Q: What chemical problem does this site pose?

A: The target, a Bacillus acyl carrier protein, offers a largely helical surface where leucines and isoleucines lie among amides and charged groups. A binder has to cover the greasy parts while giving the polar atoms partners in place of water. All structures and effects here come from computational prediction, and real binding may differ.

Q: These are the sequences, each numbered sequentially from its first residue.

Target: MEIRNLSVNNLIEDITKMVVETLNLAEAPQHTEDLKTLGMDSLNTVSLIIKLEGCFNFEFDDHELHPKNFSTILNIIQLVENKISPK

Starting nanobody: QVQLVESGGGLVQAGGSLRLSCTASGYVAEYDRTAWYRQAPGKERELVAAIYSDGSTNYADSVKGRFTISRDNTKNTVSLQMDSLKPEDTAVYYCNAAVILRLVGVTFDFWGQGTQVTVSS

Folding the sequences together gives this model.
């Protein structure tokens, strides 16, 4: 995966791709689908966190790493958008 | 999936009060907006009240001064206090929650199944 200045138009697509790759899924899940039912566990959550931090150039705060925040693709998109938003 | 569970509906006499509650369960923890809508027979669904993550609120003119929307983040609930109820308030009340992705320009809306409120004369 090439690291680039990510456009906001690609945010949903990029995060979805990272989830698919991390869980080795055959197809993209619905954005509200419970990722635990698709094989999300503590190990691949850590892998996803590392990918997100590297790709979007930020670090999660410790309290943001609660497993519930990684329950769905939509949760992850919302979390990343909040981290990269101008304030 | 995200689950919204409404409670508190029922039958009440005009001039009475009801409190509706809606619990947003599970894995989408922070909604940007939560709201109550209602739909009376033969009418279109209308916004009743909304509360945003910054605490700001919006009310339909027909309920201003009588209804109060509030959010309790510790219980992950949104409530609608309905005072001075009128027969015109009779409707199915729907809980709505929205995730607003402002950088992407997309809004995801989630809806409960609705709870009946009936106000008798």
């Amino acid at each position: 995966m090439e690291i680039r200045n990510l456009s906001v138009n690609n945010l949903i697509e990029d995060i979805t791709k990272m989830v698919v790759e991390t869980l080795n899924l055959a197809e993209a899940p619905q954005h509200t689908e419970d990722l635990k039912t698709l094989g999300m566990d503590s190990l691949n959550t850590v892998s996803l966190i590392i990918k997100l931090e590297g790709c979007f150039n930020f670090e999660f705060d410790d309290h943001e790493l609660h497993p519930k925040n990684f329950s769905t693709i939509l949760n992850i998109i919302q979390l990343v958008e909040n981290k990269i938003s101008p304030k | 999936q995200v689950q919204l569970v409404e409670s508190g509906g029922g039958l009440v006499q005009a001039g009475g009060s009801l409190r509706l509650s809606c619990t947003a369960s599970g894995y989408v923890a922070e909604y940007d907006r939560t709201a109550w809508y209602r739909q009376a027979p033969g009418k279109e669904r209308e916004l009743v009240a909304a509360i945003y993550s910054d605490g700001s609120t919006n009310y339909a003119d027909s309920v201003k001064g009588r209804f109060t929307i509030s959010r309790d983040n510790t219980k992950n609930t949104v409530s609608l206090q309905m005072d001075s109820l009128k027969p015109e308030d009779t409707a199915v009340y729907y809980c709505n929650a929205a995730v607003i992705l402002r950088l992407v320009g997309v809004t995801f809306d989630f809806w409960g199944q609705g709870t009946q409120v009936t106000v008798s004369s």

How does the nanobody sit?

A: Its CDR3 loop lays mostly hydrophobic side chains along the target, with backbone hydrogen bonds to the target's Glu81. CDR1 bonds through its backbone to the target's Asn75 and Gln78.

Q: What does the nanobody substitution F108Y do in CDR3?

A: It is predicted to stabilize the complex and becomes the running best. Phenylalanine lies against the target's His31 and Leu74. Tyrosine keeps the Leu74 contact and hydrogen bonds to His31, so its hydroxyl probably suits this half-polar spot. CDR1 also gains hydrogen bonds to the target's Asn75 and Gln78.

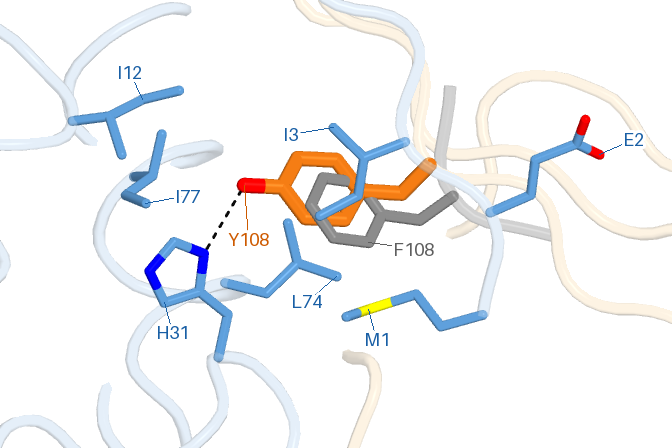
F108Y near the target's His31, Leu74 and Ile77, with the old side chain gray, the new one orange and target residues blue. Each close-up shows one of several predicted models, with close polar atoms joined by dashes; some don't hold up in repeat predictions, and the text doesn't count them.

Q: And the next residue along, with D109E?

A: The mutant scores level with the running best and is set aside. Neither acid holds a steady contact with the target. Backbone bonds from CDR1 to the target's Thr72 and Asn75 disappear at no evident cost.

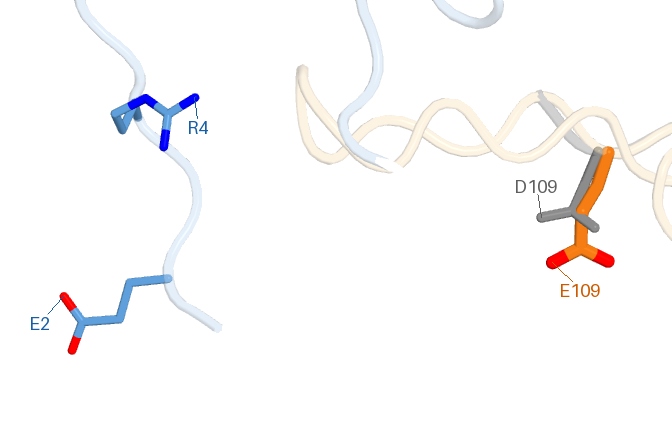
D109E beside the target's Glu2 and Arg4.

Q: What about E30V in CDR1?

A: Predicted binding is essentially unchanged, so glutamate stays. This position bonds to the target's Gln78 through its backbone, which valine does equally well.

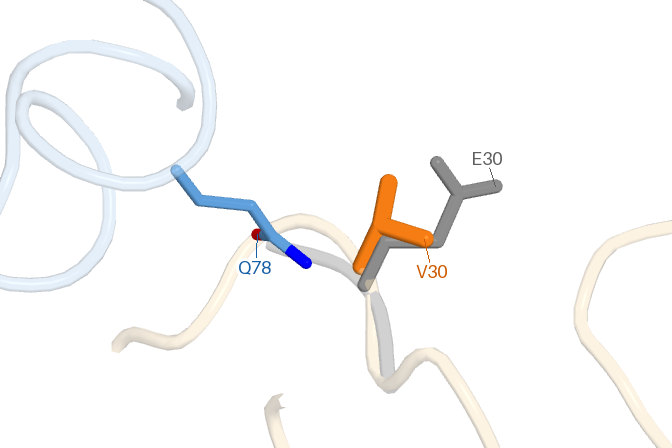
E30V with the target's Gln78.

Q: How does S53D fare in CDR2?

A: It is predicted to bind better and is carried forward. Serine has no lasting target contact, whereas aspartate forms a salt bridge with the target's Lys87, a likely source of the gain. The nanobody's Asp32 also pairs with that lysine, and its Arg102 gains hydrogen bonds to the target's Asn82 and Ser85 backbone.

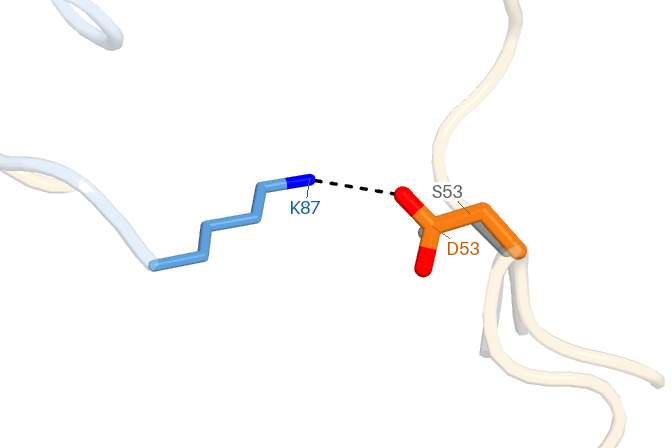
S53D with the target's Lys87.

Q: And D53P at the same position?

A: This mutant scores below the running best. Uncharged proline cannot keep the salt bridge to the target's Lys87, and the nanobody's Asp32 loses its own, while Arg102 lets go of the target's Asn82. That suggests Asp53 supports a wider polar network.

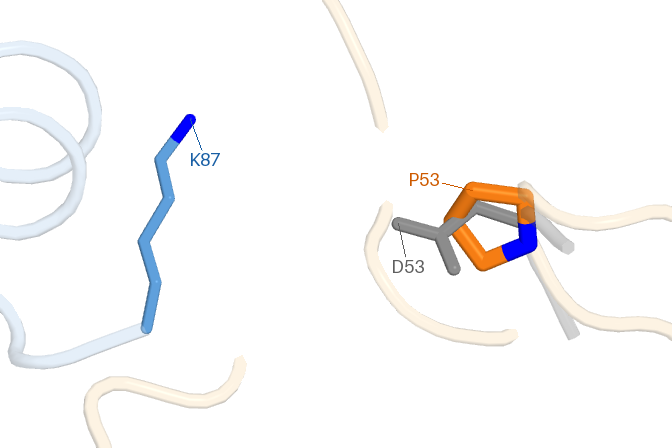
D53P with the target's Lys87.

Q: What happens with T34M?

A: Predicted stability hardly moves, and threonine stays. Neither side chain steadily engages the target, and a new contact between the nanobody's Ala29 and the target's Asn75 brings no clear benefit.

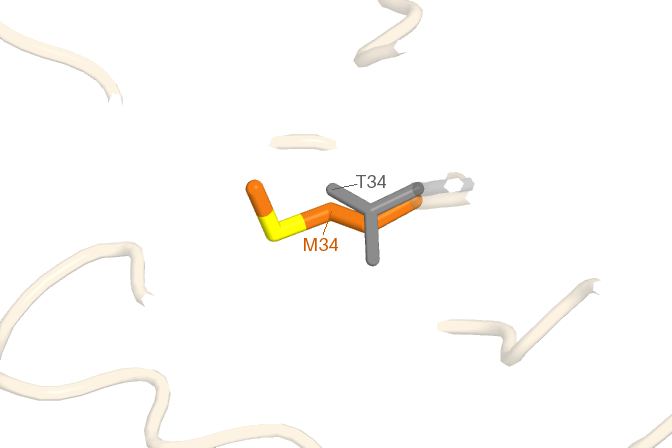
T34M, with no target residue near enough to draw.

Q: How about L103P in CDR3?

A: It is predicted to destabilize the complex severely. Leucine nestles among the target's Val8, Glu81, Ile84 and Ser85, and its backbone bonds to Glu81. The mutant has no reliable modelled placement. Proline lacks both leucine's reach and a backbone NH, and either loss could matter.

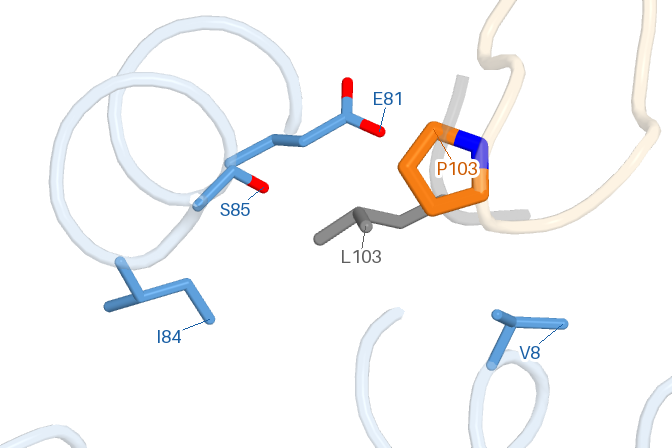
L103P among the target's Val8, Glu81, Ile84 and Ser85.

Q: And G105P, in the same loop?

A: The mutant is predicted to bind more tightly and takes over as the running best. Neither residue makes steady target contact, so proline may act by stiffening the loop. The nanobody's Leu101 trades the target's Gln78 for Ile12, and its Arg102 gains a salt bridge with the target's Glu81, although CDR1 gives up some hydrogen bonds.

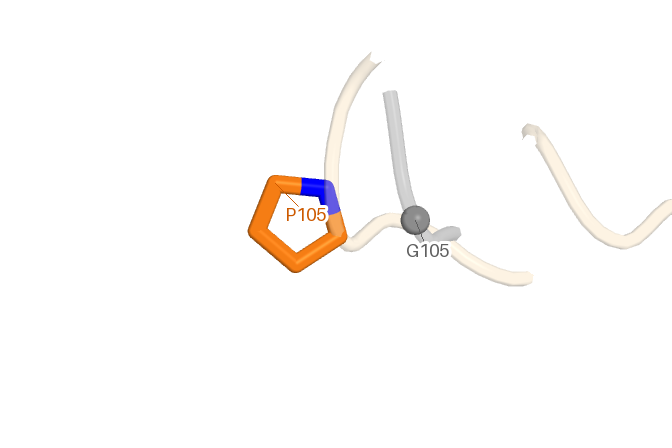
G105P, with no target residue within drawing range.

Q: What does L103P do with Pro105 in place?

A: It scores far below the running best. Here leucine touches the target's Leu11, Glu81, Ile84 and Ser85 and keeps its backbone bond to Glu81. With proline, the position of the nanobody is again uncertain.

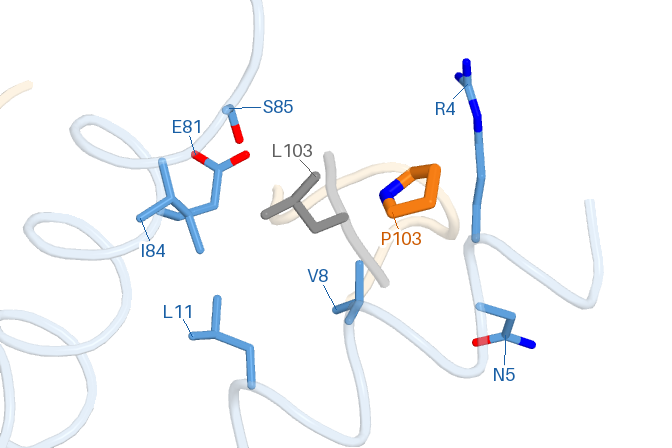
L103P near the target's Leu11, Glu81, Ile84 and Ser85.

Q: And D53P on this background?

A: Binding is predicted to be weaker, so aspartate stays. Both Asp53 and Asp32 of the nanobody lose their salt bridges to the target's Lys87. Its Arg102 moves away from that like charge, but also loses a bond to the target's Ser85 backbone.

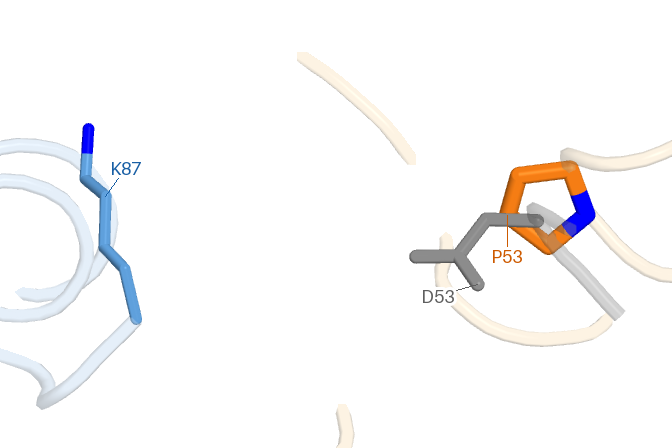
D53P on the Pro105 background, with the target's Lys87.

Q: What does A29L do in CDR1?

A: It is predicted to stabilize the complex and joins the running best. Alanine only grazes the target's Asn75 and Gln78. Leucine reaches Asn69, Gln78 and Leu79, and its backbone bonds to Gln78, so the longer side chain may seat the loop better. The nanobody's Glu30 also gains a salt bridge with the target's Lys87.

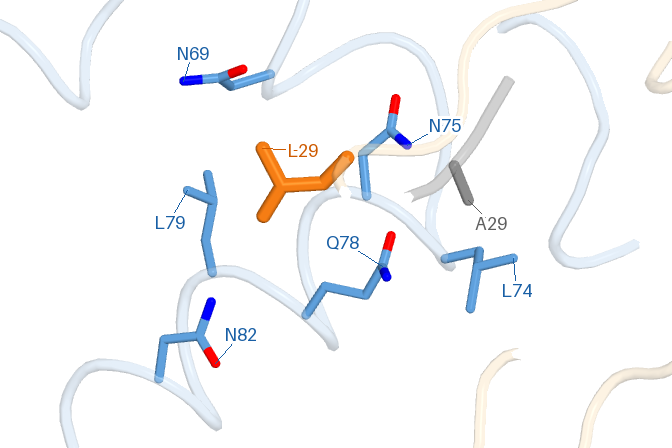
A29L among the target's Asn69, Asn75, Gln78 and Leu79.

Q: How does R102L fare in CDR3?

A: It is predicted to bind far worse. Despite lying near the target's positive Lys87, arginine forms a salt bridge with Glu81 and hydrogen bonds to Asn82 and the backbone of Glu81 and Ser85. Leucine, with no polar side-chain atoms, keeps only the bond from its own backbone to Glu81. The nanobody's Glu30, Asp32 and Asp53 all lose their bridges to Lys87 too.

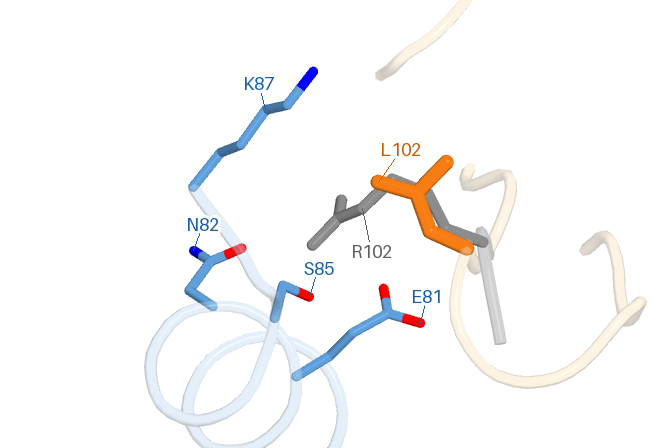
R102L with the target's Glu81, Asn82, Ser85 and Lys87.

Q: What about L101H?

A: A large destabilization is predicted. Leucine rests against the target's Ile12, Ile77 and Glu81, while the histidine mutant settles into no trustworthy arrangement. A flat, polar ring is probably a poor match for those isoleucines.

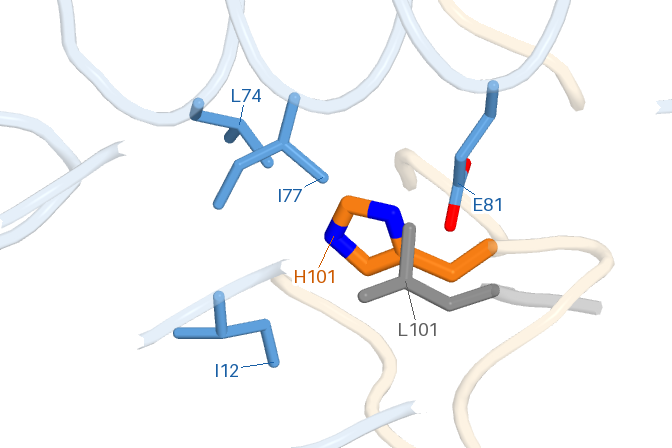
L101H near the target's Ile12, Ile77 and Glu81.

Q: And Y108H?

A: The mutant scores well below the running best. Histidine keeps the target's Leu74 but, unlike tyrosine or phenylalanine, does not engage His31, perhaps because its ring is smaller. CDR1 also rearranges its contacts, with the nanobody's Leu29 leaving the target's Gln78 for Leu74.

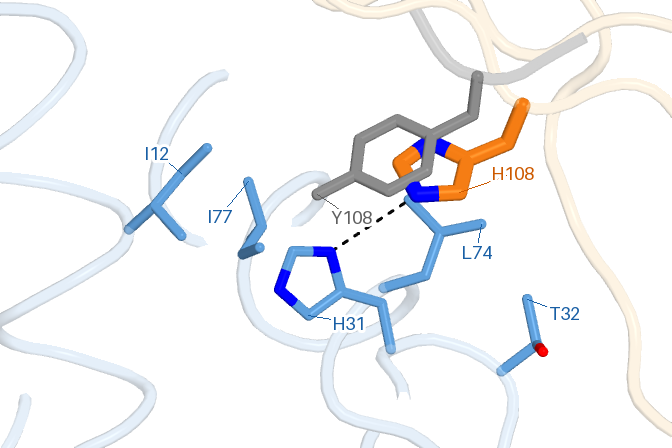
Y108H near the target's His31, Thr32 and Leu74.

Q: What comes of L103F?

A: It is predicted to bind much more weakly. Phenylalanine keeps the backbone bond to the target's Glu81 and still touches Leu11, Glu81 and Ile84, but loses Val8 and Ser85. Together with the proline results, this suggests that leucine's shape matters beyond its being hydrophobic.

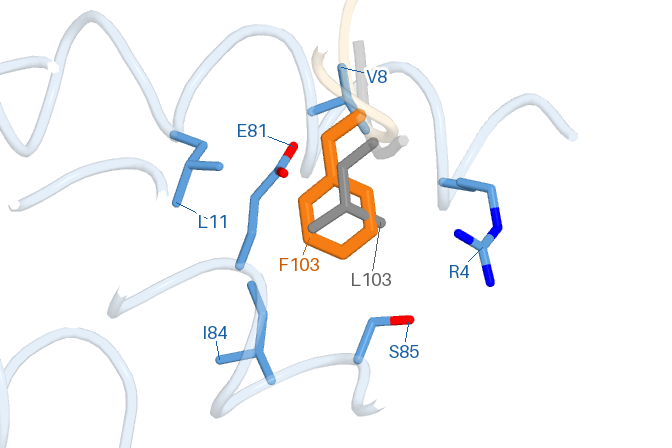
L103F among the target's Val8, Leu11, Glu81, Ile84 and Ser85.

Q: How does R102N compare?

A: Predicted binding is far worse. Asparagine still touches the target's Glu81 and bonds to it through the backbone, but the salt bridge and the links to Asn82 and Ser85 go. Since polar asparagine and greasy leucine both fall short, the position probably needs arginine's length and charge.

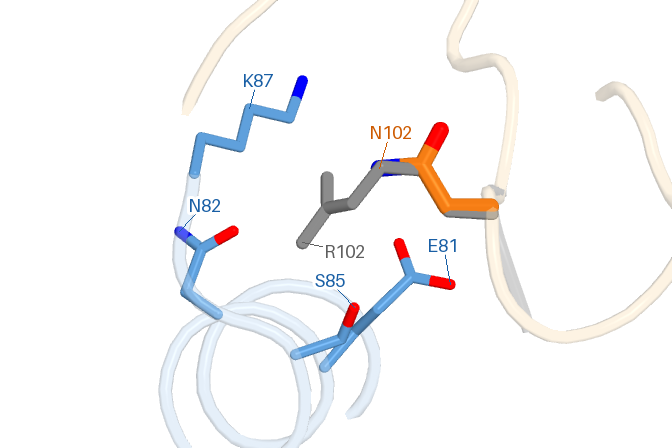
R102N with the target's Glu81, Asn82, Ser85 and Lys87.

Q: And L101R?

A: This substitution is predicted to destabilize the complex greatly. Leucine's fit against the target's Ile12 and Ile77 gives way to no dependable binding geometry. Even with the target's Glu81 nearby, the patch seems to reject a charged group, as it does histidine's polar ring.

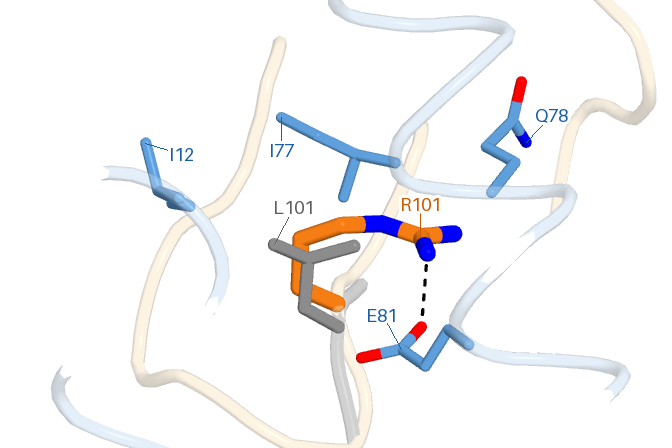
L101R near the target's Ile12, Ile77, Gln78 and Glu81.

Q: What does L29Q do?

A: It scores about the same as the running best, and leucine stays. Glutamine loses the target's Asn69 and Leu79 but keeps both the side-chain contact and the backbone bond with Gln78. The advantage over alanine may therefore lie in engaging Gln78 more than in hydrophobicity.

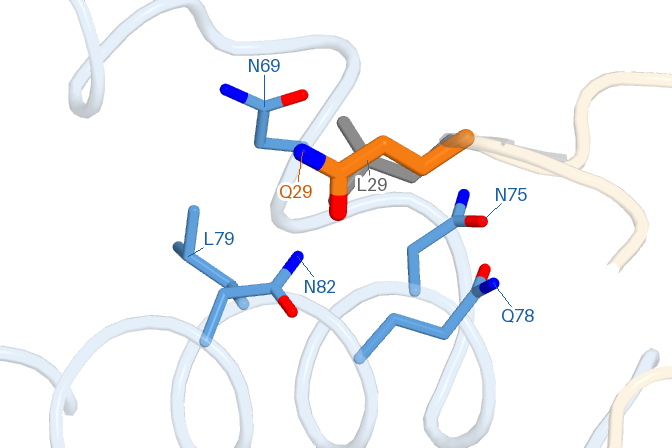
L29Q among the target's Asn69, Gln78 and Leu79.

Q: Which design comes out best overall?

A: The one carrying A29L/S53D/G105P/F108Y. It is predicted to bind far better than the start, with a confidently modelled interface.

Final nanobody: QVQLVESGGGLVQAGGSLRLSCTASGYVLEYDRTAWYRQAPGKERELVAAIYDDGSTNYADSVKGRFTISRDNTKNTVSLQMDSLKPEDTAVYYCNAAVILRLVPVTYDFWGQGTQVTVSS

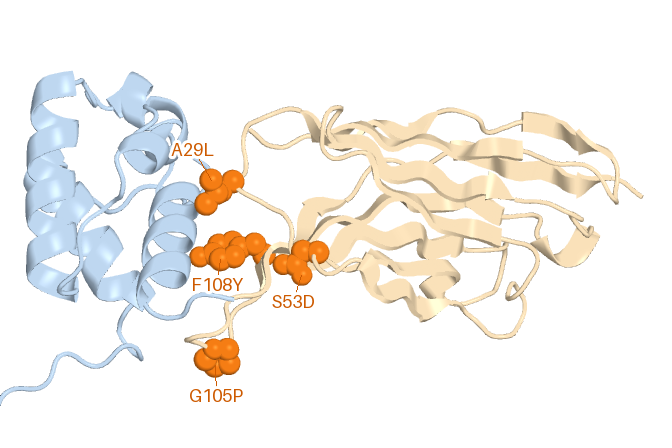
The final complex, with the target pale blue, the nanobody pale orange and the side chains that differ from the start as orange spheres.

Q: What does this target want from a binder?

A: The predictions favor an interface carried by CDR3. They prefer leucine at 101 against the target's Ile12 and Ile77, leucine at 103 among its Val8, Leu11 and Ile84, and arginine between them to engage its Glu81, Asn82 and Ser85. Tyrosine at 108 suits the target's His31 and Leu74, and proline at 105 seems to help indirectly.

Outside CDR3, they favor aspartate at 53, which joins the nanobody's Glu30 and Asp32 around the target's Lys87, and leucine or glutamine at 29 against the target's Gln78. The substitutions tried at 30, 34 and 109 make little difference, though 30 is varied only before its salt bridge appears.

They argue against polar or charged residues at 101, shorter neutral ones at 102, proline or phenylalanine at 103, histidine at 108 and proline at 53.